The target is a PRC-barrel domain-containing protein from Pseudonocardiales.

Target sequence: MLFSEARRRDVVSTDTATRVARVDGFVVAAGPARVVLLRLGKVAGEGSLLSWEDLEGFGPDAATIADVSVIRTPHDEMEKRADSRELEIMGKRVITERGDELGNITDVDFDLDTGAVTTFLTRKEAIAADRLIGHGRYAVVVST

Starting antibody Fv, numbered sequentially along each chain: VH: QITLKESGPTLVKPTQTLTLTCTFSGFSLSTDGPGASWIRQPPGKALEWLASIGSFNIKDYNPSLKSRLTVTKDTSKNQVVLTMTNMDPVDTATYYCARSNGGLLKYWGQGTLVTVSS VL: DIQMTQSPSSLSTSVGDRVTITCRASQDINDNLAWYQQKPGKAPKLLIYDAKFLQSGVASRFSGSGSGTDFTFTISSLQPEDVATYFCQQFRSDLATFGQGTKLEIK

In silico complex, binder last:
């Protein structure tokens, strides 16, 4: 599944059978490359972050949670950076450890069941996500 | 190849109810599937969003028109249906259906002009 | 309601010129903005989604930028087939709203 397709999924709370948020973005961690957080928009209550582990499911058409209590405000510095979009990977420059520029990320492929990230896409090439070393404000860094 | 096609009357009298049908091709609708939106455009004017129906039949309506609008999904016919009551000459417009995902309108039908005239 | 204000309302320029159209939201919409092209008698066509990403099959001379309230749409080198009306749409709120459009013509 591509991030560009998975983005804008409704987040449905199964306890009330209502739409409570929308997926606005994804936070990827290295070692292994995986989705660890969802950044949410249109949140009905408070909060903006959802841990991948707190999903009941991330389906082809909607993401489900048990109840709104799993939607939260940032707990630590990483989550504050996620909430501020600093860790948004879409559109970021990809560089190697040696400083070679591979282009900008146009999309990301991941597994809906596990959250495993498999591929970063650019205009020129597909980059295996197991090369991910890290990312921050300026770039995504991959191994040579 | 996802395509959408609007069908319904092209001429409606004031006070009548308009029923428009959007038929999907190249894609099967499901109850929990991606949604559709209805948008209209009066001649020479801006686009106006009317209604959407999405995952789990969650519906959204333009608040200024909500009392006049009903949107439904018929998965057995692969159709989305818009009903708009109490039509008035100001409602004369081209009516579009579009496949929507969180409000983004990726694929549009060709549109159908509906004229409201006595 | 989120109001979308688009500028200019019309533009006449030459083939090969750079075209810039702006769109301003009345409140923060993050990157929840799309750009559409509409030719006379035709349905709108999605060009740019999420403020800056090119829809599949759309020419690379089209681009978008911005976030928050101020957004820009650019045609790097105008072609004859680009004569159309262009408009933005926000999808931040459940009430989608559109810019009033920019009519683009060739001198």
């Amino acid at each position: 599944m591509l991030f560009s397709e998975a983005r804008r999924r409704d987040v449905v709370s199964t306890d009330t059978a209502t739409r409570v948020a929308r997926v606005d973005g994804f936070v990827v961690a290295a070692g292994p490359a995986r989705v660890v957080l969802l950044r949410l928009g249109k949140v009905a209550g408070e909060g903006s972050l959802l841990s991948w582990e707190d999903l009941e499911g991330f389906g082809p058409d909607a993401a489900t949670i048990a109840d709104v209590s799993v939607i939260r405000t940032p707990h630590d510095e990483m989550e504050k950076r996620a909430d501020s979009r600093e860790l948004e990977i879409m559109g970021k420059r990809v560089i190697t450890e040696r400083g070679d520029e591979l282009g900008n990320i146009t999309d990301v492929d991941f597994d809906l069941d596990t959250g495993a990230v498999t591929t970063f896409l650019t205009r020129k090439e597909a980059i295996a996500a197991d090369r991910l070393i890290g990312h921050g404000r300026y770039a995504v860094v991959v191994s040579t | 190849q996802i395509t959408l096609k609007e069908s319904g009357p092209t001429l409606v009298k004031p006070t009548q109810t308009l029923t428009l049908t959007c038929t999907f091709s190249g894609f099967s609708l499901s109850t929990d599937g991606p949604g559709a939106s209805w948008i209209r455009q009066p001649p020479g004017k801006a686009l106006e969003w009317l209604a959407s129906i999405g995952s789990f039949n969650i519906k959204d309506y333009n608040p200024s028109l909500k009392s006049r609008l009903t949107v439904t999904k018929d998965t057995s016919k692969n159709q989305v249906v818009l009903t708009m009551t109490n039509m008035d000459p100001v409602d004369t417009a081209t009516y579009y259906c579009a496949r929507s995902n969180g409000g983004l309108l990726k694929y549009w039908g060709q549109g159908t002009l509906v004229t409201v005239s006595s | 309601d989120i109001q979308m204000t688009q500028s200019p309302s019309s533009l006449s320029t030459s083939v090969g010129d750079r075209v810039t159209i702006t769109c301003r939201a009345s409140q923060d919409i993050n990157d929840n903005l799309a750009w559409y092209q509409q030719k006379p008698g035709k349905a709108p066509k999605l060009l740019i989604y999420d403020a800056k990403f090119l829809q599949s099959g759309v020419a690379s001379r089209f681009s978008g930028s911005g976030s928050g309230t101020d957004f820009t749409f650019t045609i790097s080198s105008l072609q004859p087939e680009d004569v159309a009306t262009y408009f933005c749409q926000q999808f931040r709120s459940d009430l989608a709203t559109f810019g009033q459009g920019t009519k683009l013509e060739i001198k």

All structures and binding outcomes here come from computation, not measurement.

Problem 1. What do heavy-chain L104E (CDR-H3) and light-chain D50Q (CDR-L2) do to the starting design?

Solution. Predicted affinity decreases sharply, so the starting design remains the parent. In it, heavy-chain L104 rests against target R8, while light-chain D50 forms salt bridges with target R7 and R8. The variant cannot be placed reliably, but losing the leucine's packing, the aspartate's charge or both is a plausible cause.

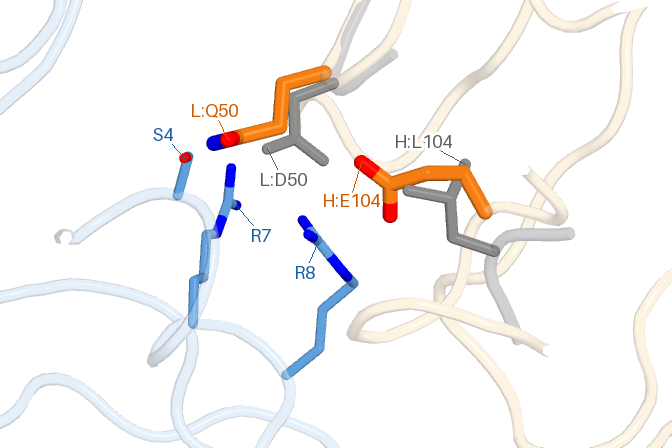
Light-chain D50Q and heavy-chain L104E are overlaid on the parent's pose, with old side chains gray, new ones orange and target S4, R7 and R8 blue. Here and below, any dashes link polar atoms that lie close in one sampled model; the text counts only contacts that most of the models share.

Problem 2. How do heavy-chain P34M (CDR-H1) and light-chain N32Y (CDR-L1) fare?

Solution. The variant is predicted to bind more tightly and becomes the parent. Light-chain N32 only grazes target R7 and D24, whereas the larger tyrosine lies against both and hydrogen-bonds to D24. Heavy-chain residue 34 shifts its packing from target D61 to R9. The tyrosine may fill unused space, though this round cannot separate the mutations.

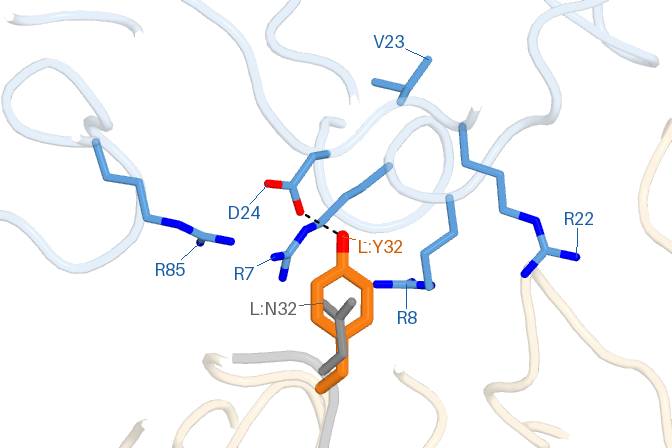
Light-chain N32Y is shown with target R7, R8, R22 and D24.

Problem 3. What follows from heavy-chain S30H (CDR-H1) with light-chain D31E (CDR-L1)?

Solution. Computed binding goes down steeply, and the parent stays. Its light-chain D31 pairs with target R7 and R85, while heavy-chain S30 just brushes target D61. Glutamate keeps the charge but may be too long; without a dependable model of the variant complex, that is conjecture.

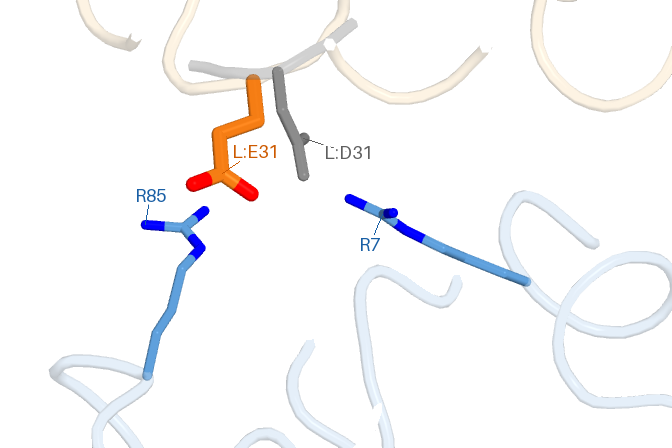
Light-chain D31E appears beside target R7 and R85.

Problem 4. What if light-chain D31E comes with heavy-chain G33M (CDR-H1)?

Solution. This pair is expected to reduce affinity greatly and is dropped. Light-chain E31 keeps the salt bridge to target R85 but loses R7. Heavy-chain residue 33 trades a backbone hydrogen bond to target D61 for packing against P60, and heavy-chain S55 and N101 also lose hydrogen bonds. Both D31E rounds suggest the shorter acid fits better, but neither isolates it.

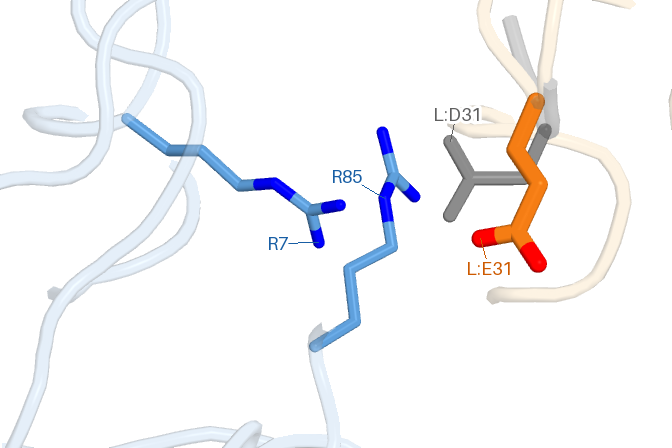
Target R7 and R85 are drawn around light-chain D31E.

Problem 5. How does light-chain R92E, a charge reversal in CDR-L3, affect binding?

Solution. Predicted affinity increases, and the mutation is carried forward. Either residue hydrogen-bonds through its backbone to target K42, and light-chain D31 actually loses its bridge to target R85, so the contacts do not explain the gain. An acid may simply suit this arginine-rich surface better than another positive charge.

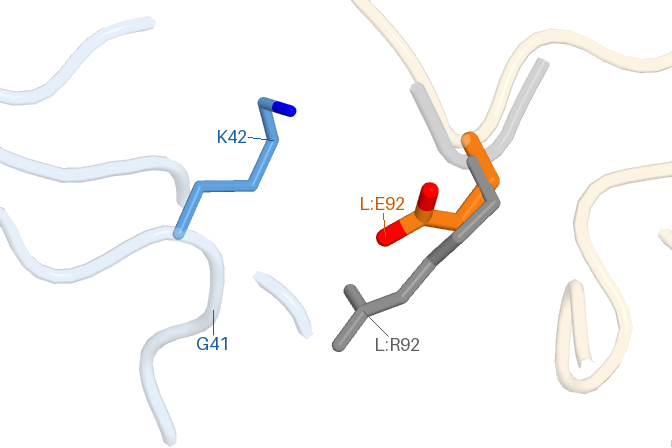
Light-chain R92E is shown near target G41 and K42.

Problem 6. What is the effect of light-chain Y32R and F91L (CDR-L3) together?

Solution. The variant is predicted to bind far more weakly and is set aside. In the parent, both rings touch target R8, and light-chain Y32 also engages target R7 and D24. No trustworthy pose emerges, but an arginine placed among target arginines would probably be repelled.

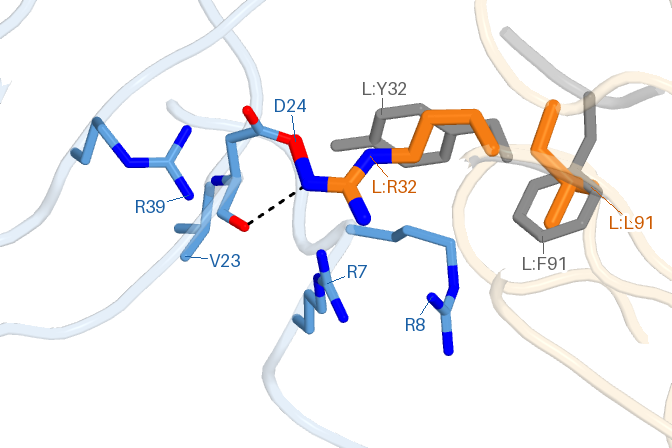
Light-chain Y32R and F91L appear with target R7, R8, V23, D24 and R39.

Problem 7. Where do heavy-chain S100D (CDR-H3) and light-chain E92Q lead?

Solution. Computed binding goes down a long way, leaving the parent in place. Heavy-chain residue 100 has no persistent target contact in either form, and light-chain Q92 retains the backbone hydrogen bond to target K42. The contacts offer no explanation; the lost light-chain charge or a disturbed CDR-H3 might be responsible.

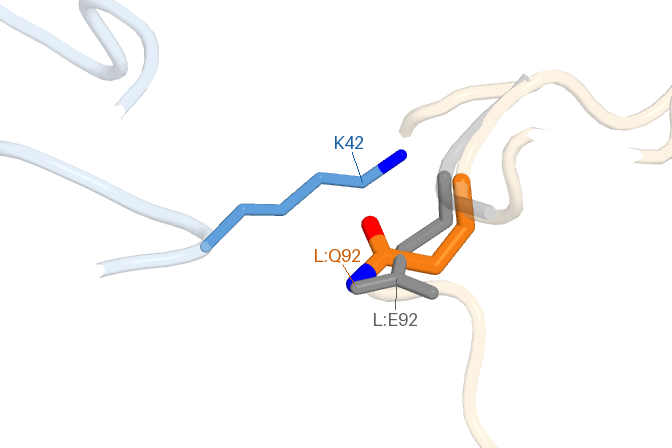
Light-chain E92Q is drawn beside target K42.

Problem 8. How does the parent respond to heavy-chain N101Y (CDR-H3) and light-chain N30E (CDR-L1)?

Solution. Predicted affinity decreases, and neither is kept. Heavy-chain N101 hydrogen-bonds with target R8 and the backbone of E5, whereas tyrosine only leans on E5. Light-chain E30 gains a salt bridge to target R85 but sits near the like-charged D24. Either cost could outweigh the polar contacts gained elsewhere.

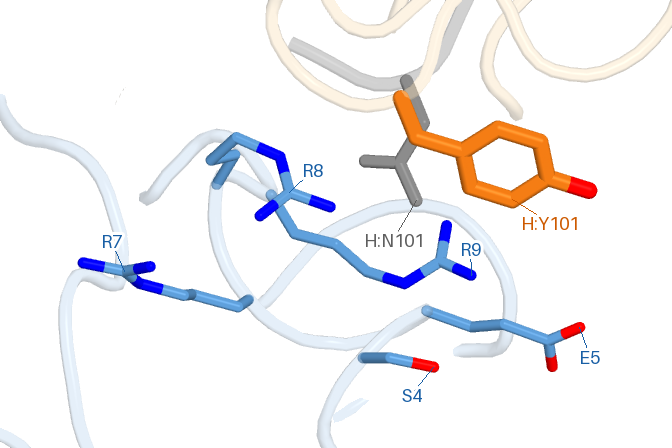
Heavy-chain N101Y is shown with target S4, E5, R7, R8 and R9.

Problem 9. What happens with heavy-chain S30E and light-chain F91L?

Solution. Together they are expected to enhance affinity, and both enter the parent. Light-chain residue 91 gives up packing against target R8 for a backbone hydrogen bond to R22. Target R22 also gains a hydrogen bond from light-chain Y32 and a salt bridge from light-chain E92. Heavy-chain residue 30 makes no lasting contact before or after. The new network seems the likelier cause, though the added negative charge may contribute.

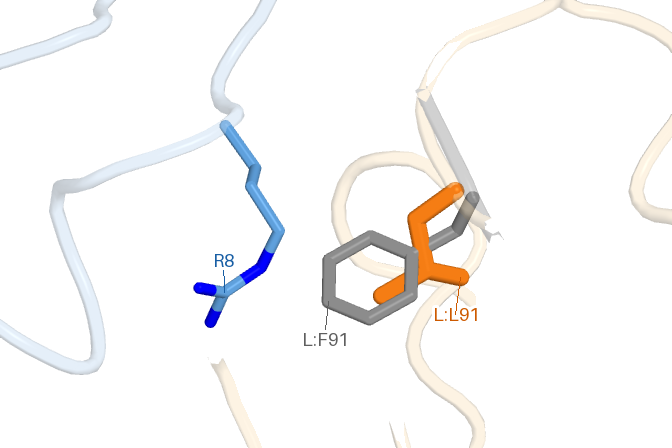
Light-chain F91L appears next to target R8.

Problem 10. What comes of light-chain Y32D with light-chain F53Q (CDR-L2)?

Solution. Predicted affinity decreases greatly, so the parent stands. Light-chain D32 bridges to target R7, R8 and R22, but sacrifices most of the tyrosine's packing and puts an acid beside target D24. Light-chain Q53 loses the phenylalanine's hold on target M90 and G91. Both changes could hurt.

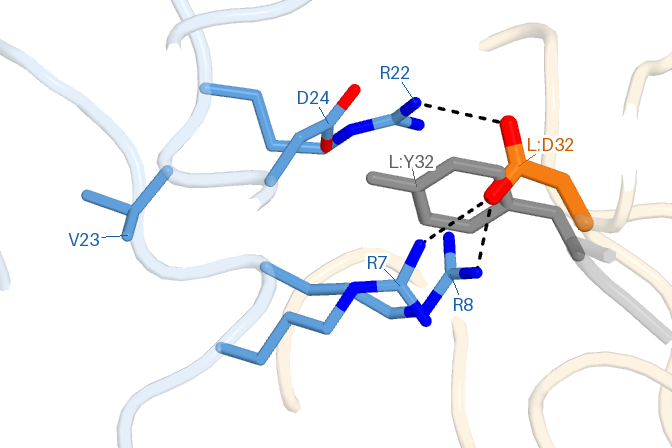
Light-chain Y32D is shown among target R7, R8, R22 and D24.

Problem 11. And if light-chain Y32D is paired with light-chain F53L?

Solution. Computed binding again goes down heavily, and the pair is discarded. Leucine preserves contact with target M90 but not G91. The aspartate bridges to target R8 and R22, still close to D24, while light-chain D31 and E92 lose their salt bridges. Keeping light-chain position 53 hydrophobic does not rescue this variant.

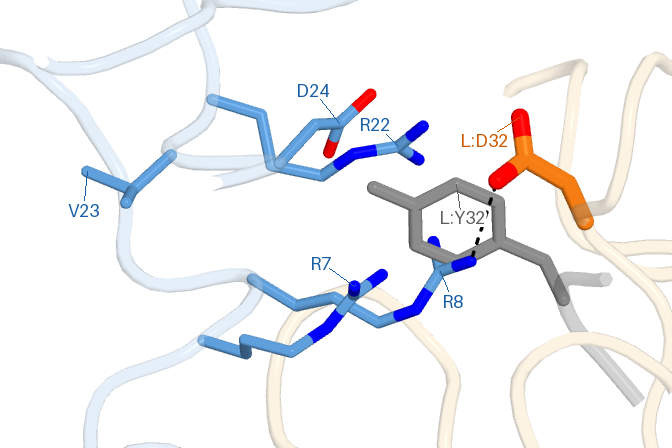
Target R7, R8, R22 and D24 surround light-chain Y32D.

Problem 12. What does light-chain Y32D do alone?

Solution. It is predicted to bind much more weakly, and the parent keeps its tyrosine. Salt bridges to target R7, R8 and R22 replace the tyrosine's hydrogen bonds and most of its packing, and heavy-chain L104 loses contact with target R8. This mutation suffices for a large loss, probably because charge pairing cannot repay the missing ring and the repulsion from target D24.

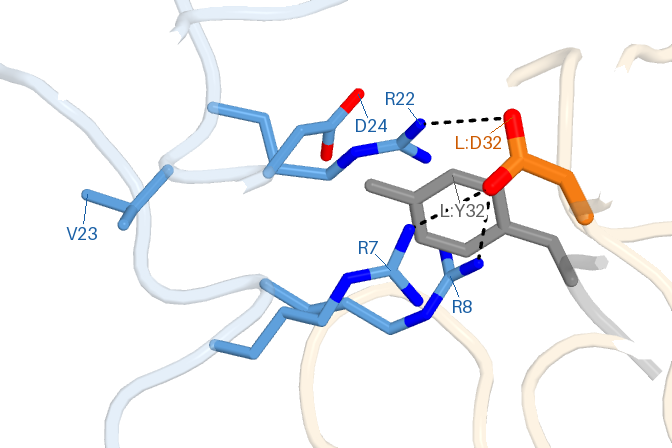
Light-chain Y32D is drawn with target R7, R8, R22, V23 and D24.

Problem 13. How do heavy-chain F56M (CDR-H2) and light-chain F53Y compare with the parent?

Solution. They are expected to reduce affinity and are not adopted. Methionine keeps contact with target V12 but exchanges T64 for A17. Tyrosine sits against target M90 and T106 and hydrogen-bonds to the backbone of G91 instead of packing there. Phenylalanine may fit one or both patches better, but the contacts do not say which.

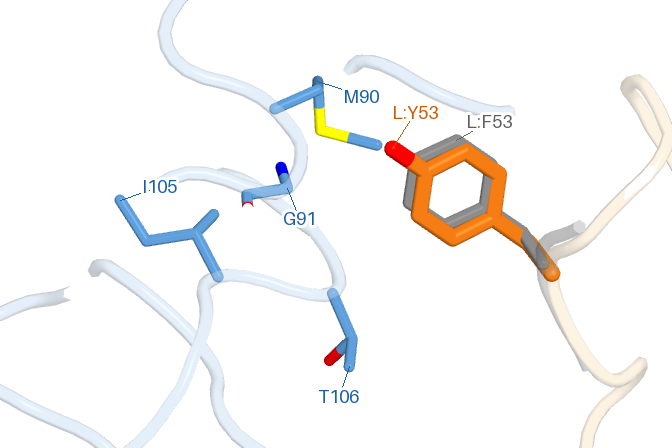
Light-chain F53Y appears with target M90, G91, I105 and T106.

Problem 14. What results from heavy-chain G35Y in CDR-H1?

Solution. Predicted affinity is essentially unchanged, and the parent is retained. Glycine has no consistent target contact, while tyrosine hydrogen-bonds to target R19. Heavy-chain D60 and light-chain D94 already pair with that arginine, so another partner may add little.

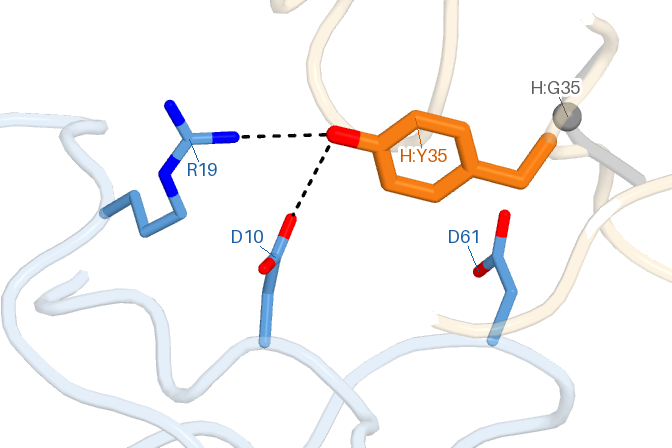
Heavy-chain G35Y is shown near target D10, R19 and D61.

Problem 15. How does light-chain N30E fare by itself?

Solution. Computed binding goes down, and the mutation is left out. Asparagine only skims target R85; glutamate forms a salt bridge there but approaches target D24, and light-chain Y32 loses its hydrogen bond to target R22. As at light-chain position 32, an acid near target D24 appears to cost more than it earns.

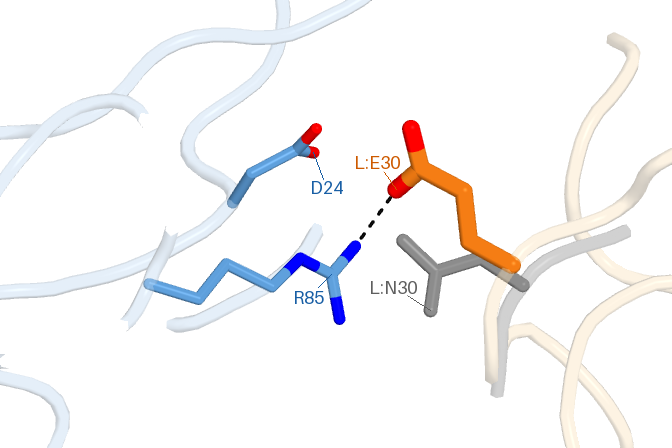
Light-chain N30E is drawn with target D24 and R85.

The best design comes from round 9 and is predicted to bind far more tightly than the start, with a confidently modelled interface. It carries heavy-chain S30E and P34M and light-chain N32Y, F91L and R92E.

Final sequence: VH: QITLKESGPTLVKPTQTLTLTCTFSGFSLETDGMGASWIRQPPGKALEWLASIGSFNIKDYNPSLKSRLTVTKDTSKNQVVLTMTNMDPVDTATYYCARSNGGLLKYWGQGTLVTVSS VL: DIQMTQSPSSLSTSVGDRVTITCRASQDINDYLAWYQQKPGKAPKLLIYDAKFLQSGVASRFSGSGSGTDFTFTISSLQPEDVATYFCQQLESDLATFGQGTKLEIK

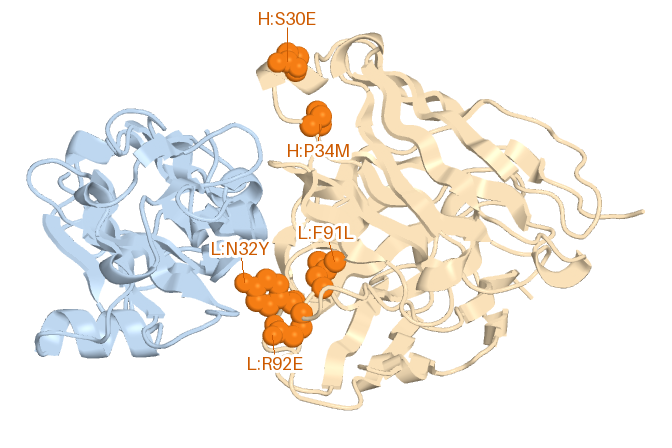
The final complex has the target in pale blue, the binder in pale orange and side chains that differ from the start as orange spheres.

The predictions favor well-placed acids against this target's basic residues: light-chain D31 at target R7, light-chain D50 at R7 and R8, light-chain E92 at R22, and heavy-chain D60 and light-chain D94 at R19. At light-chain position 32 they favor tyrosine, whose neutral ring and hydroxyl suit both the target's arginines and its D24. Hydrophobic side chains complete the modelled fit, with light-chain F53 on target M90 and G91, heavy-chain F56 on target V12 and T64, and heavy-chain L104 on target R8. These, like the hydrogen-bonding heavy-chain N101 and light-chain L91, look worth keeping, although the evidence comes from paired mutations. The predictions argue against acids near target D24, even when they add salt bridges, against arginine at light-chain position 92 and probably 32, and, less certainly, against lengthening light-chain D31.